# Antibody mutations on the surface of ribosomal protein L7ae

The surface covered by this antibody Fv is a largely helical patch of 50S ribosomal protein L7ae, from the Patescibacteria group. It mixes acidic, polar and hydrophobic side chains. Every structure and binding effect described here is computed, and none is measured.

Target: MGGAKSKMASIYETIEKARKSGKIEKGINEVTKAIERGTAKLVVYAKDTSPPEIIQHIPILCKEKKIQCEEADSKEKLGIAAGIKVPCSSIVVIEVGEAKISETKKTE

Starting antibody: VH: EVQLLESGGGLVQPGGSLRLSCAASGFTVRDYAMSWVRQAPGKGLEWVSTILANVDRTYDAESVKGRFTISRDNSKNTLYLQMNSLRAEDTAVYYCAKIRFTRGKTGLGRWFDPWGQGTLVTVSS VL: QSALTQPRSVSGSPGQSVTISCTGTRSDIGGYSYVSWYQQHPGKAPKVIIYDVSKRPSGVPDRFSGSKSGNTASLTISGLQAEDEADYYCSAGPVDRPLFGGGTKVTVL

Predicted complex (target, then binder):
Amino acid sequence: MGGAKSKMASIYETIEKARKSGKIEKGINEVTKAIERGTAKLVVYAKDTSPPEIIQHIPILCKEKKIQCEEADSKEKLGIAAGIKVPCSSIVVIEVGEAKISETKKTE
Amino acid sequence: EVQLLESGGGLVQPGGSLRLSCAASGFTVRDYAMSWVRQAPGKGLEWVSTILANVDRTYDAESVKGRFTISRDNSKNTLYLQMNSLRAEDTAVYYCAKIRFTRGKTGLGRWFDPWGQGTLVTVSS
Amino acid sequence: QSALTQPRSVSGSPGQSVTISCTGTRSDIGGYSYVSWYQQHPGKAPKVIIYDVSKRPSGVPDRFSGSKSGNTASLTISGLQAEDEADYYCSAGPVDRPLFGGGTKVTVL
């Protein structure tokens, strides 16, 4: 869990902080809309989504729009971070609040 | 039962236009990426165009860019290929295909399953 | 231009094994494992027989197997049967730029 914990735990903590102090949207349709509108600050999708076809477009669109896109390992944990009692396949951060999502993924 | 049925092929003169249809059953066309793939007589398979699932984002092969437009009508569960400014080299059997995906270490693997039966387009003077 | 190279033809007698190669670049095959193979009988649509390098869809006999080494994927047909006579295509690359090999005719002698 050492270094690997830091990445996965950081993703879920970031979502939780953005939920509490900023704004998030939940669900594949809302995530897709945010990507297309350009309001997405961070997109996370669960790798255990089944069938994988329902989220296939998310990493493709994020790459094209240069939106930071992370893969979470569990839709159940993603749901918990999003504050819901059901599994969640995808989340978008609209307003970061106190969350820290400016990881050094910039290509400057 | 997942099925794809192409229609709309035929004989057309160079510079003409044609619209192909691909009726889908057994799945919702919006939920899957879909492609057109063509095969000239006696030749191999050539990718033509792709539309992504859940969005109207499309990608075209360089050989058809600006002339062909893939689209779908979700209310009819049907994929289309609008072909304009047709040339002799566009003569081929045109297949529609549903795209499947698998997660892996390096992103999404994809393959075509199923394919329709194909529809023949002949461009000749 | 096709970035995937296949032999034009291979042949074998019933019961033998034949292998078809599919060679691309590192970014097509070598570093990644998303090769699929399609069988096409004359006058018919292609049908997937291998996906993700080595996986078989339901209904495909286990005499069809796939593998990858370096930048080359391989399809092997063991226990060759008359109905295996067909054209075979490999495919790789992302959904927005799929690539096909030129095709290989398998002849059963």

H: and L: mark the antibody's heavy and light chains, each numbered sequentially, and unprefixed residues belong to the target. Initially, CDR-H2 lies along Gln56, His57, Ile60, Leu61 and Glu64, while CDR-H1 and CDR-H3 meet Glu53. Each variant is built on and compared with the baseline, the best design so far.

## H:p.Phe101Tyr

Q: H:Phe101 in CDR-H3 packs against Glu53 and Gln56, and its backbone hydrogen-bonds to Glu53. What does adding a hydroxyl do?

A: The variant ranks worse. It has no reliable pose, so the cause is uncertain, but the site may prefer a nonpolar ring.

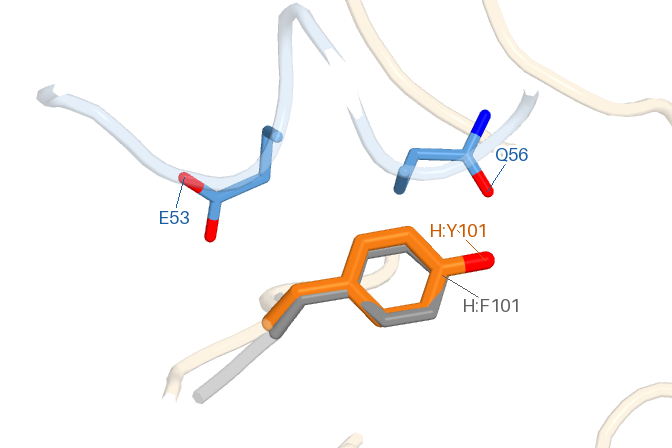
H:p.Phe101Tyr laid onto the baseline pose near Glu53 and Gln56, with the old side chain gray, the new one orange and target residues blue. Dashes in these pictures mark polar contacts in a single prediction; the text goes by what most predictions agree on, which may be fewer bonds.

## H:p.Asp31Asn

Q: H:Asp31 in CDR-H1 only grazes Glu53. Does removing its charge matter?

A: Computed binding goes up sharply, and this becomes the baseline. H:Asn31 still only grazes Glu53, so relief of repulsion between acids is a plausible reason. CDR-H3 also changes partners: H:Lys105 and H:Gly107 gain backbone hydrogen bonds to Lys47 and Glu71, respectively. Glu53 loses its salt bridge with H:Arg100 and its backbone bond with H:Phe101.

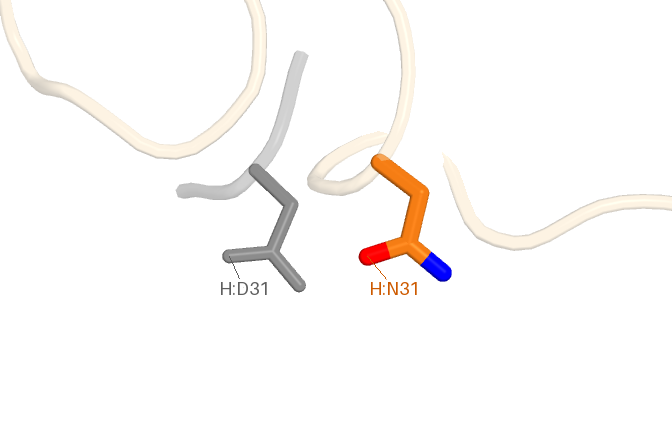
H:p.Asp31Asn, with no target residue near enough to draw.

## H:p.Gly107Asn

Q: H:Gly107 now bonds to Glu71 through its backbone. What happens when it acquires a side chain?

A: The predicted effect is negative. H:Asn107 rests against Ile60 instead. The two lost Glu53 bonds return, but the H:Ala53 backbone bond to Gln56 disappears, along with some packing on Ile60 and Pro52. Glycine may permit a loop shape that asparagine disfavors.

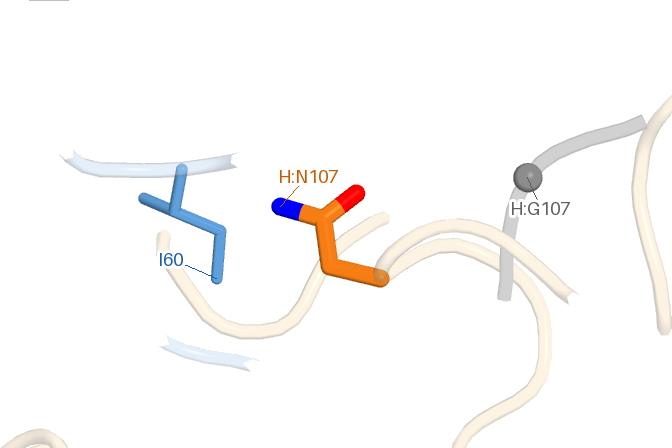
H:p.Gly107Asn beside Ile60, with the old binder laid onto the new pose.

## H:p.Tyr32Asp and H:p.Gly107Phe

Q: H:Tyr32 in CDR-H1 lies against Glu53, and H:Gly107 bonds to Glu71. How do an acid and an aromatic ring fare in their places?

A: The variant ranks far worse and has no dependable pose. Repulsion from Glu53 or crowding in CDR-H3 could be responsible, and the pair cannot separate them.

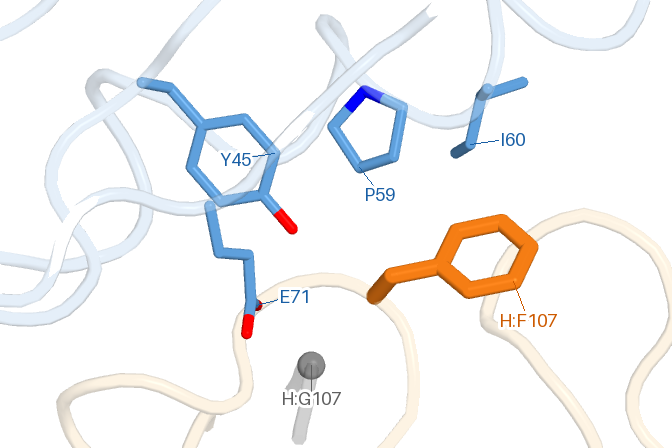
H:p.Gly107Phe laid onto the baseline pose, with Tyr45, Pro59, Ile60 and Glu71.

## L:p.Asp96Tyr

Q: L:Asp96 in CDR-L3 touches the hydrophobic Ile60. How does tyrosine compare?

A: It is expected to make a much weaker binder. No convincing pose emerges. The ring may be too bulky, though the contacts cannot confirm this.

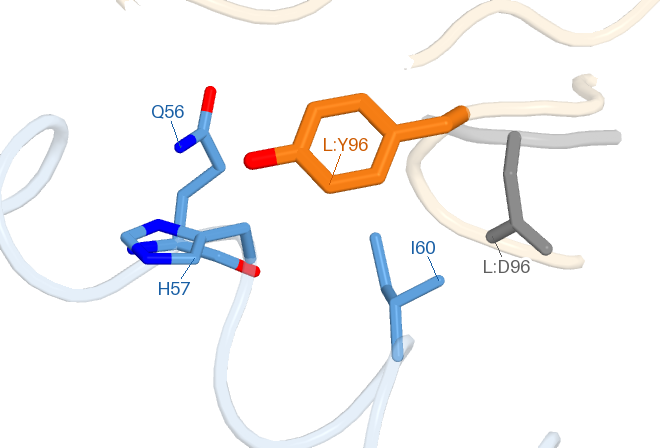
L:p.Asp96Tyr laid onto the baseline pose, with Gln56, His57 and Ile60.

## H:p.Tyr59Gly

Q: H:Tyr59 in CDR-H2 packs against Ile60 and Glu64 and hydrogen-bonds to the latter. What follows from removing its side chain?

A: Computed binding drops steeply, and the pose becomes uncertain. Glycine offers neither ring nor hydroxyl, which probably costs this end of the patch an anchor.

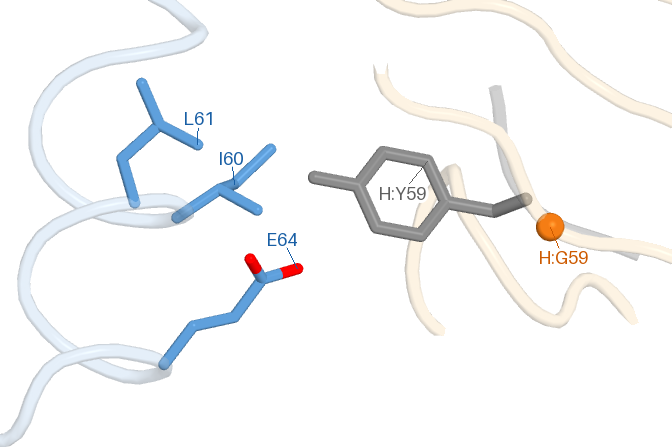
H:p.Tyr59Gly with Ile60, Leu61 and Glu64.

## H:p.Ile99Asp

Q: H:Ile99, at the base of CDR-H3, makes only glancing contact with Glu53. What does aspartate do here?

A: The predicted effect is strongly negative, with no trustworthy pose. The new charge may repel Glu53, or the loop may need isoleucine for support.

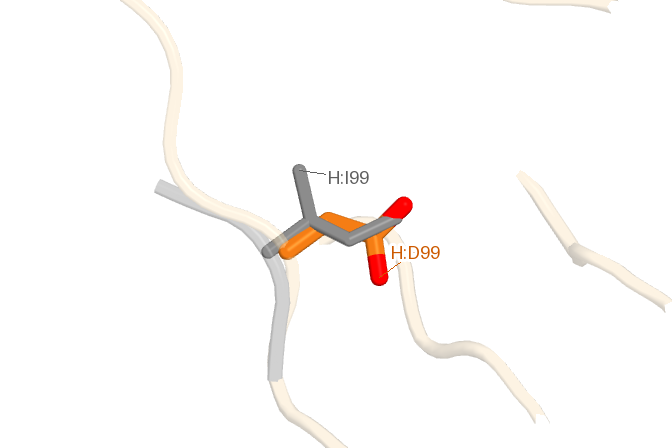
H:p.Ile99Asp laid onto the baseline pose, with no target residue near enough to draw.

## H:p.Phe101Tyr alongside H:Asn31

Q: In the current baseline, H:Phe101 packs against Pro52, Glu53 and Gln56. How does tyrosine behave in this setting?

A: It ranks far worse. H:Tyr101 keeps all three partners and adds a hydrogen bond to Gln56 and a backbone bond to Glu53, while H:Gly107 loses its bond to Glu71. These contacts hardly explain so large a decline, but tyrosine now trails phenylalanine in both backgrounds.

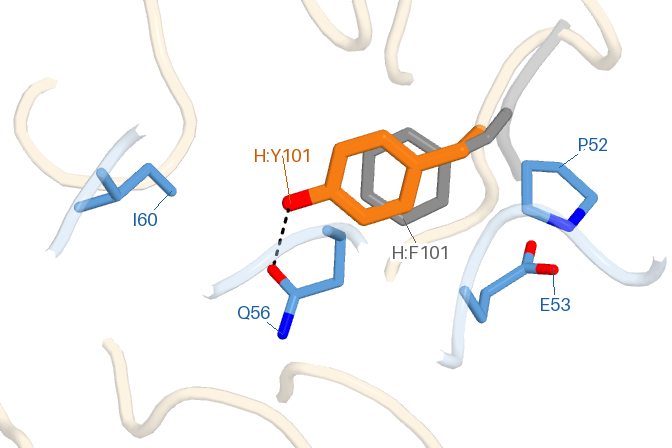
H:p.Phe101Tyr with Pro52, Glu53, Gln56 and Ile60.

## H:p.Ala53Gly and H:p.Arg103Ile

Q: H:Ala53 in CDR-H2 touches Glu53 and bonds to Gln56 through its backbone, while H:Arg103 in CDR-H3 lies against Lys47 and Asp48. What comes of trimming one and making the other hydrophobic?

A: The variant is expected to be a stronger binder, and both mutations enter the baseline. H:Gly53 keeps the Gln56 bond, and H:Ile103 packs against Tyr45, Lys47, Pro52 and Ile55. CDR-H2 gains packing on His57 and Leu61, and the H:Arg100 salt bridge returns, although the backbone bonds to Lys47 and Glu71 go. Isoleucine plausibly suits this largely nonpolar spot, but neither mutation can claim the gain alone.

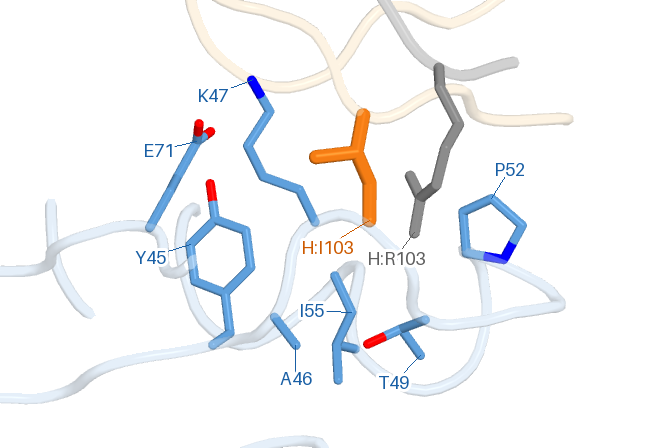
H:p.Arg103Ile with Tyr45, Ala46, Lys47, Thr49, Pro52, Ile55 and Glu71.

## H:p.Gly104Ser

Q: H:Gly104 in CDR-H3 brushes Lys47 and Glu71. What does a small polar side chain change?

A: Computed binding goes down. H:Ser104 only brushes Glu71, and H:Asn54 gains a hydrogen bond to His57. The contacts leave the decline unexplained, though the loop may favor glycine's flexibility.

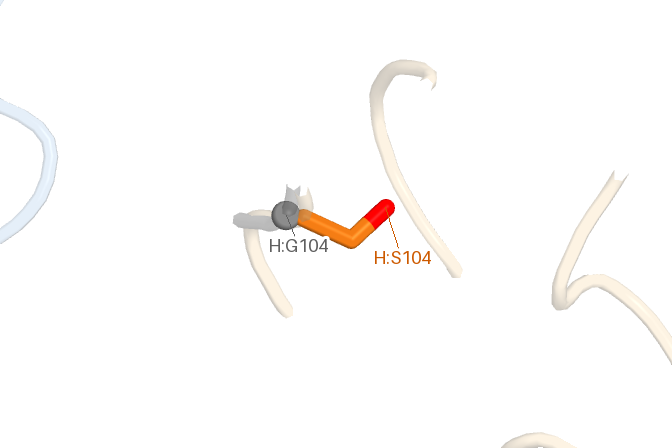
H:p.Gly104Ser, with no target residue near enough to draw.

## H:p.Tyr32Ile and H:p.Tyr59Asp

Q: H:Tyr32 rests on Glu53, and H:Tyr59 packs against and hydrogen-bonds to Glu64. What if both rings are replaced?

A: The pair ranks far worse, without a credible pose. Aspartate would put a negative charge near Glu64, and isoleucine lacks a flat face for Glu53. Either could contribute.

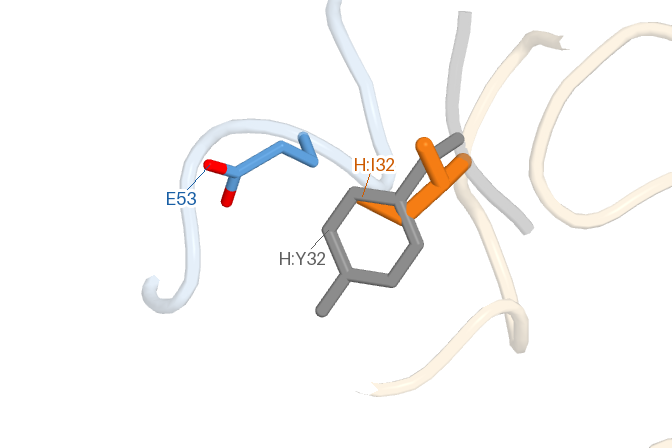
H:p.Tyr32Ile beside Glu53.

## H:p.Leu52Met and H:p.Gly107Ala

Q: H:Leu52 in CDR-H2 packs against His57 and Ile60, while H:Gly107 currently has no stable target contact. How do two conservative mutations fare?

A: Their predicted effect is strongly negative, and no pose is reliable. Methionine may fit less snugly than leucine, or alanine may restrict CDR-H3. Their shares are unknown.

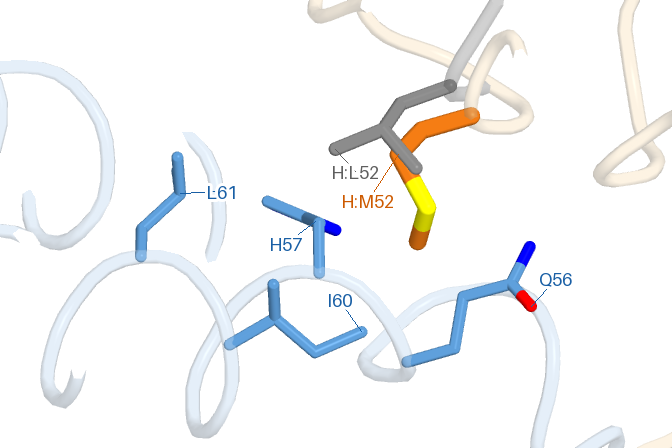
H:p.Leu52Met with Gln56, His57, Ile60 and Leu61.

## H:p.Ile103Gly

Q: H:Ile103 sits against Tyr45, Lys47, Pro52 and Ile55. What happens without its side chain?

A: A weaker binder is expected. H:Gly103 merely skims Pro52, although H:Phe101 gains packing there. This suggests that isoleucine's hydrophobic contacts contribute, but it does not compare isoleucine with the original arginine.

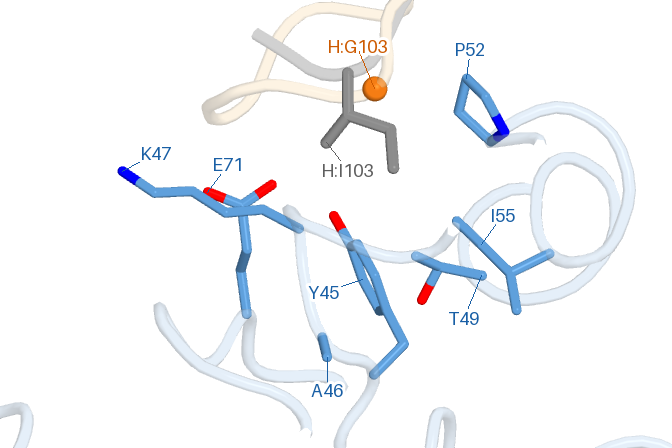
H:p.Ile103Gly with Tyr45, Ala46, Lys47, Thr49, Pro52, Ile55 and Glu71.

## H:p.Gly53Leu

Q: H:Gly53 meets Gln56 through a backbone hydrogen bond. What does leucine bring?

A: Computed binding falls a long way. H:Leu53 packs against Glu53 and Gln56 but loses that bond. Despite new packing elsewhere on Pro52 and Ile60, H:Asn54 comes off His57, H:Val55 off Leu61 and H:Leu108 off Gln56. The bulk probably pushes CDR-H2 away from the helix.

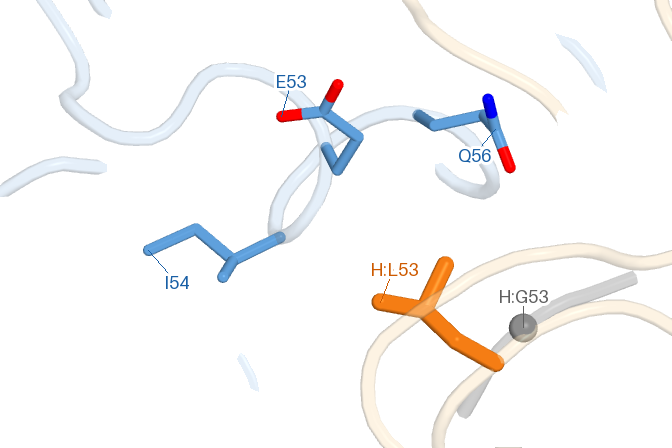
H:p.Gly53Leu with Glu53, Ile54 and Gln56.

## H:p.Arg110Phe

Q: H:Arg110 in CDR-H3 has no lasting contact with the target. Does phenylalanine make a difference?

A: The variant ranks better and becomes the baseline. H:Phe110 has no lasting contact either, so the effect is probably indirect, perhaps through loop shape. H:Asn54 gains hydrogen bonds to His57 and the Glu53 backbone, and H:Lys105 regains its backbone bond to Lys47. The H:Arg100 salt bridge goes, as does H:Leu108 packing on Ile60.

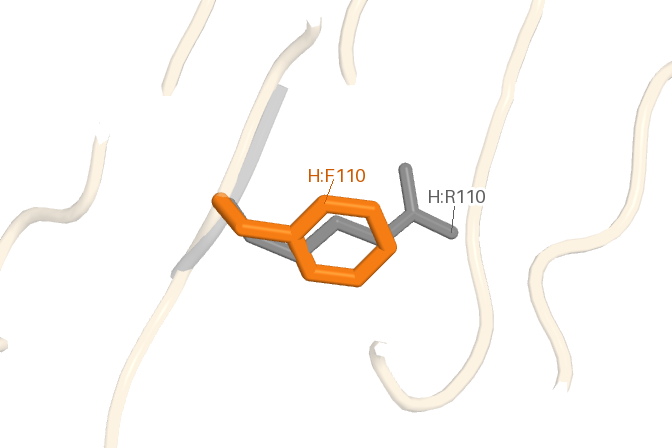
H:p.Arg110Phe, with no target residue near enough to draw.

## H:p.Tyr59Asn

Q: H:Tyr59 hydrogen-bonds to Glu64. How does asparagine, another donor, compare?

A: The variant is expected to be a far weaker binder. H:Asn59 holds no steady contact, H:Leu52 leaves His57, and the H:Lys105 bond to Lys47 is lost. Like glycine and aspartate, asparagine probably lacks the reach to engage Glu64.

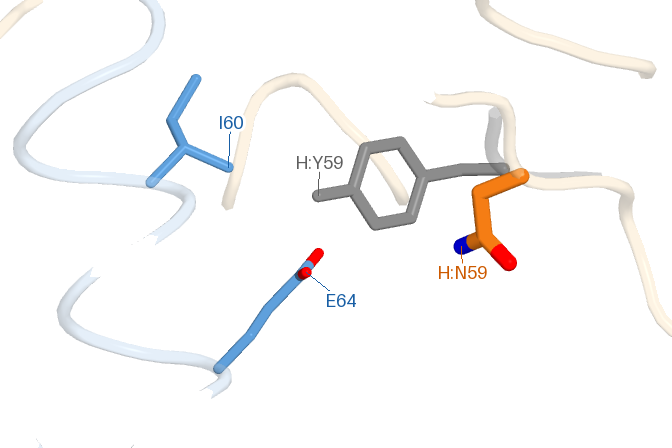
H:p.Tyr59Asn with Ile60 and Glu64.

## What this target wants

The best design carries H:p.Asp31Asn, H:p.Ala53Gly, H:p.Arg103Ile and H:p.Arg110Phe. It ranks far better than the start, and its predicted interface is confident.

Final antibody: VH: EVQLLESGGGLVQPGGSLRLSCAASGFTVRNYAMSWVRQAPGKGLEWVSTILGNVDRTYDAESVKGRFTISRDNSKNTLYLQMNSLRAEDTAVYYCAKIRFTIGKTGLGFWFDPWGQGTLVTVSS VL: QSALTQPRSVSGSPGQSVTISCTGTRSDIGGYSYVSWYQQHPGKAPKVIIYDVSKRPSGVPDRFSGSKSGNTASLTISGLQAEDEADYYCSAGPVDRPLFGGGTKVTVL

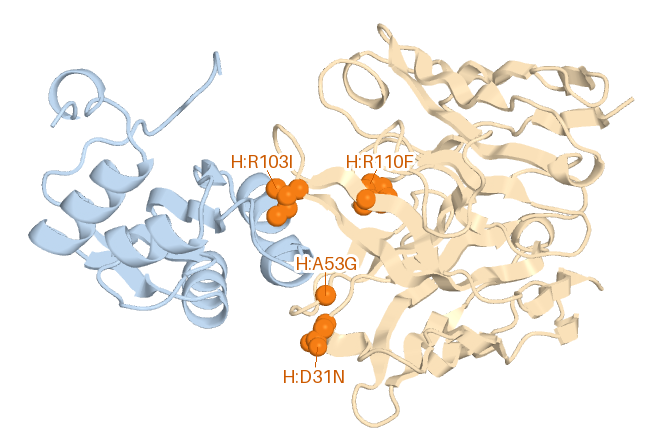
The whole final complex, with the target pale blue, the binder pale orange and side chains that differ from the start as orange spheres.

The predictions favor a CDR-H2 that sits close to the helix. H:Leu52 and H:Val55 supply hydrophobic packing across His57, Ile60 and Leu61, a tiny residue at H:53 bonds to Gln56, and H:Asn54 adds hydrogen bonds. Glu64 takes long polar partners, the H:Arg57 salt bridge and the H:Tyr59 hydrogen bond.

In CDR-H3, they favor nonpolar side chains: H:Phe101 against Glu53 and Gln56, H:Ile103 against Lys47, Pro52 and Ile55, and H:Phe110 away from the target. Glycine is preferred at H:104 and H:107. Near Glu53, neutral residues fare best at H:31, H:32 and H:99, while the H:Arg100 salt bridge appears dispensable.

The changes to avoid, by these predictions, are acids near Glu53 or Glu64, bulk at H:53 or L:96, a shorter side chain at H:59, and tyrosine at H:101, even when it adds hydrogen bonds.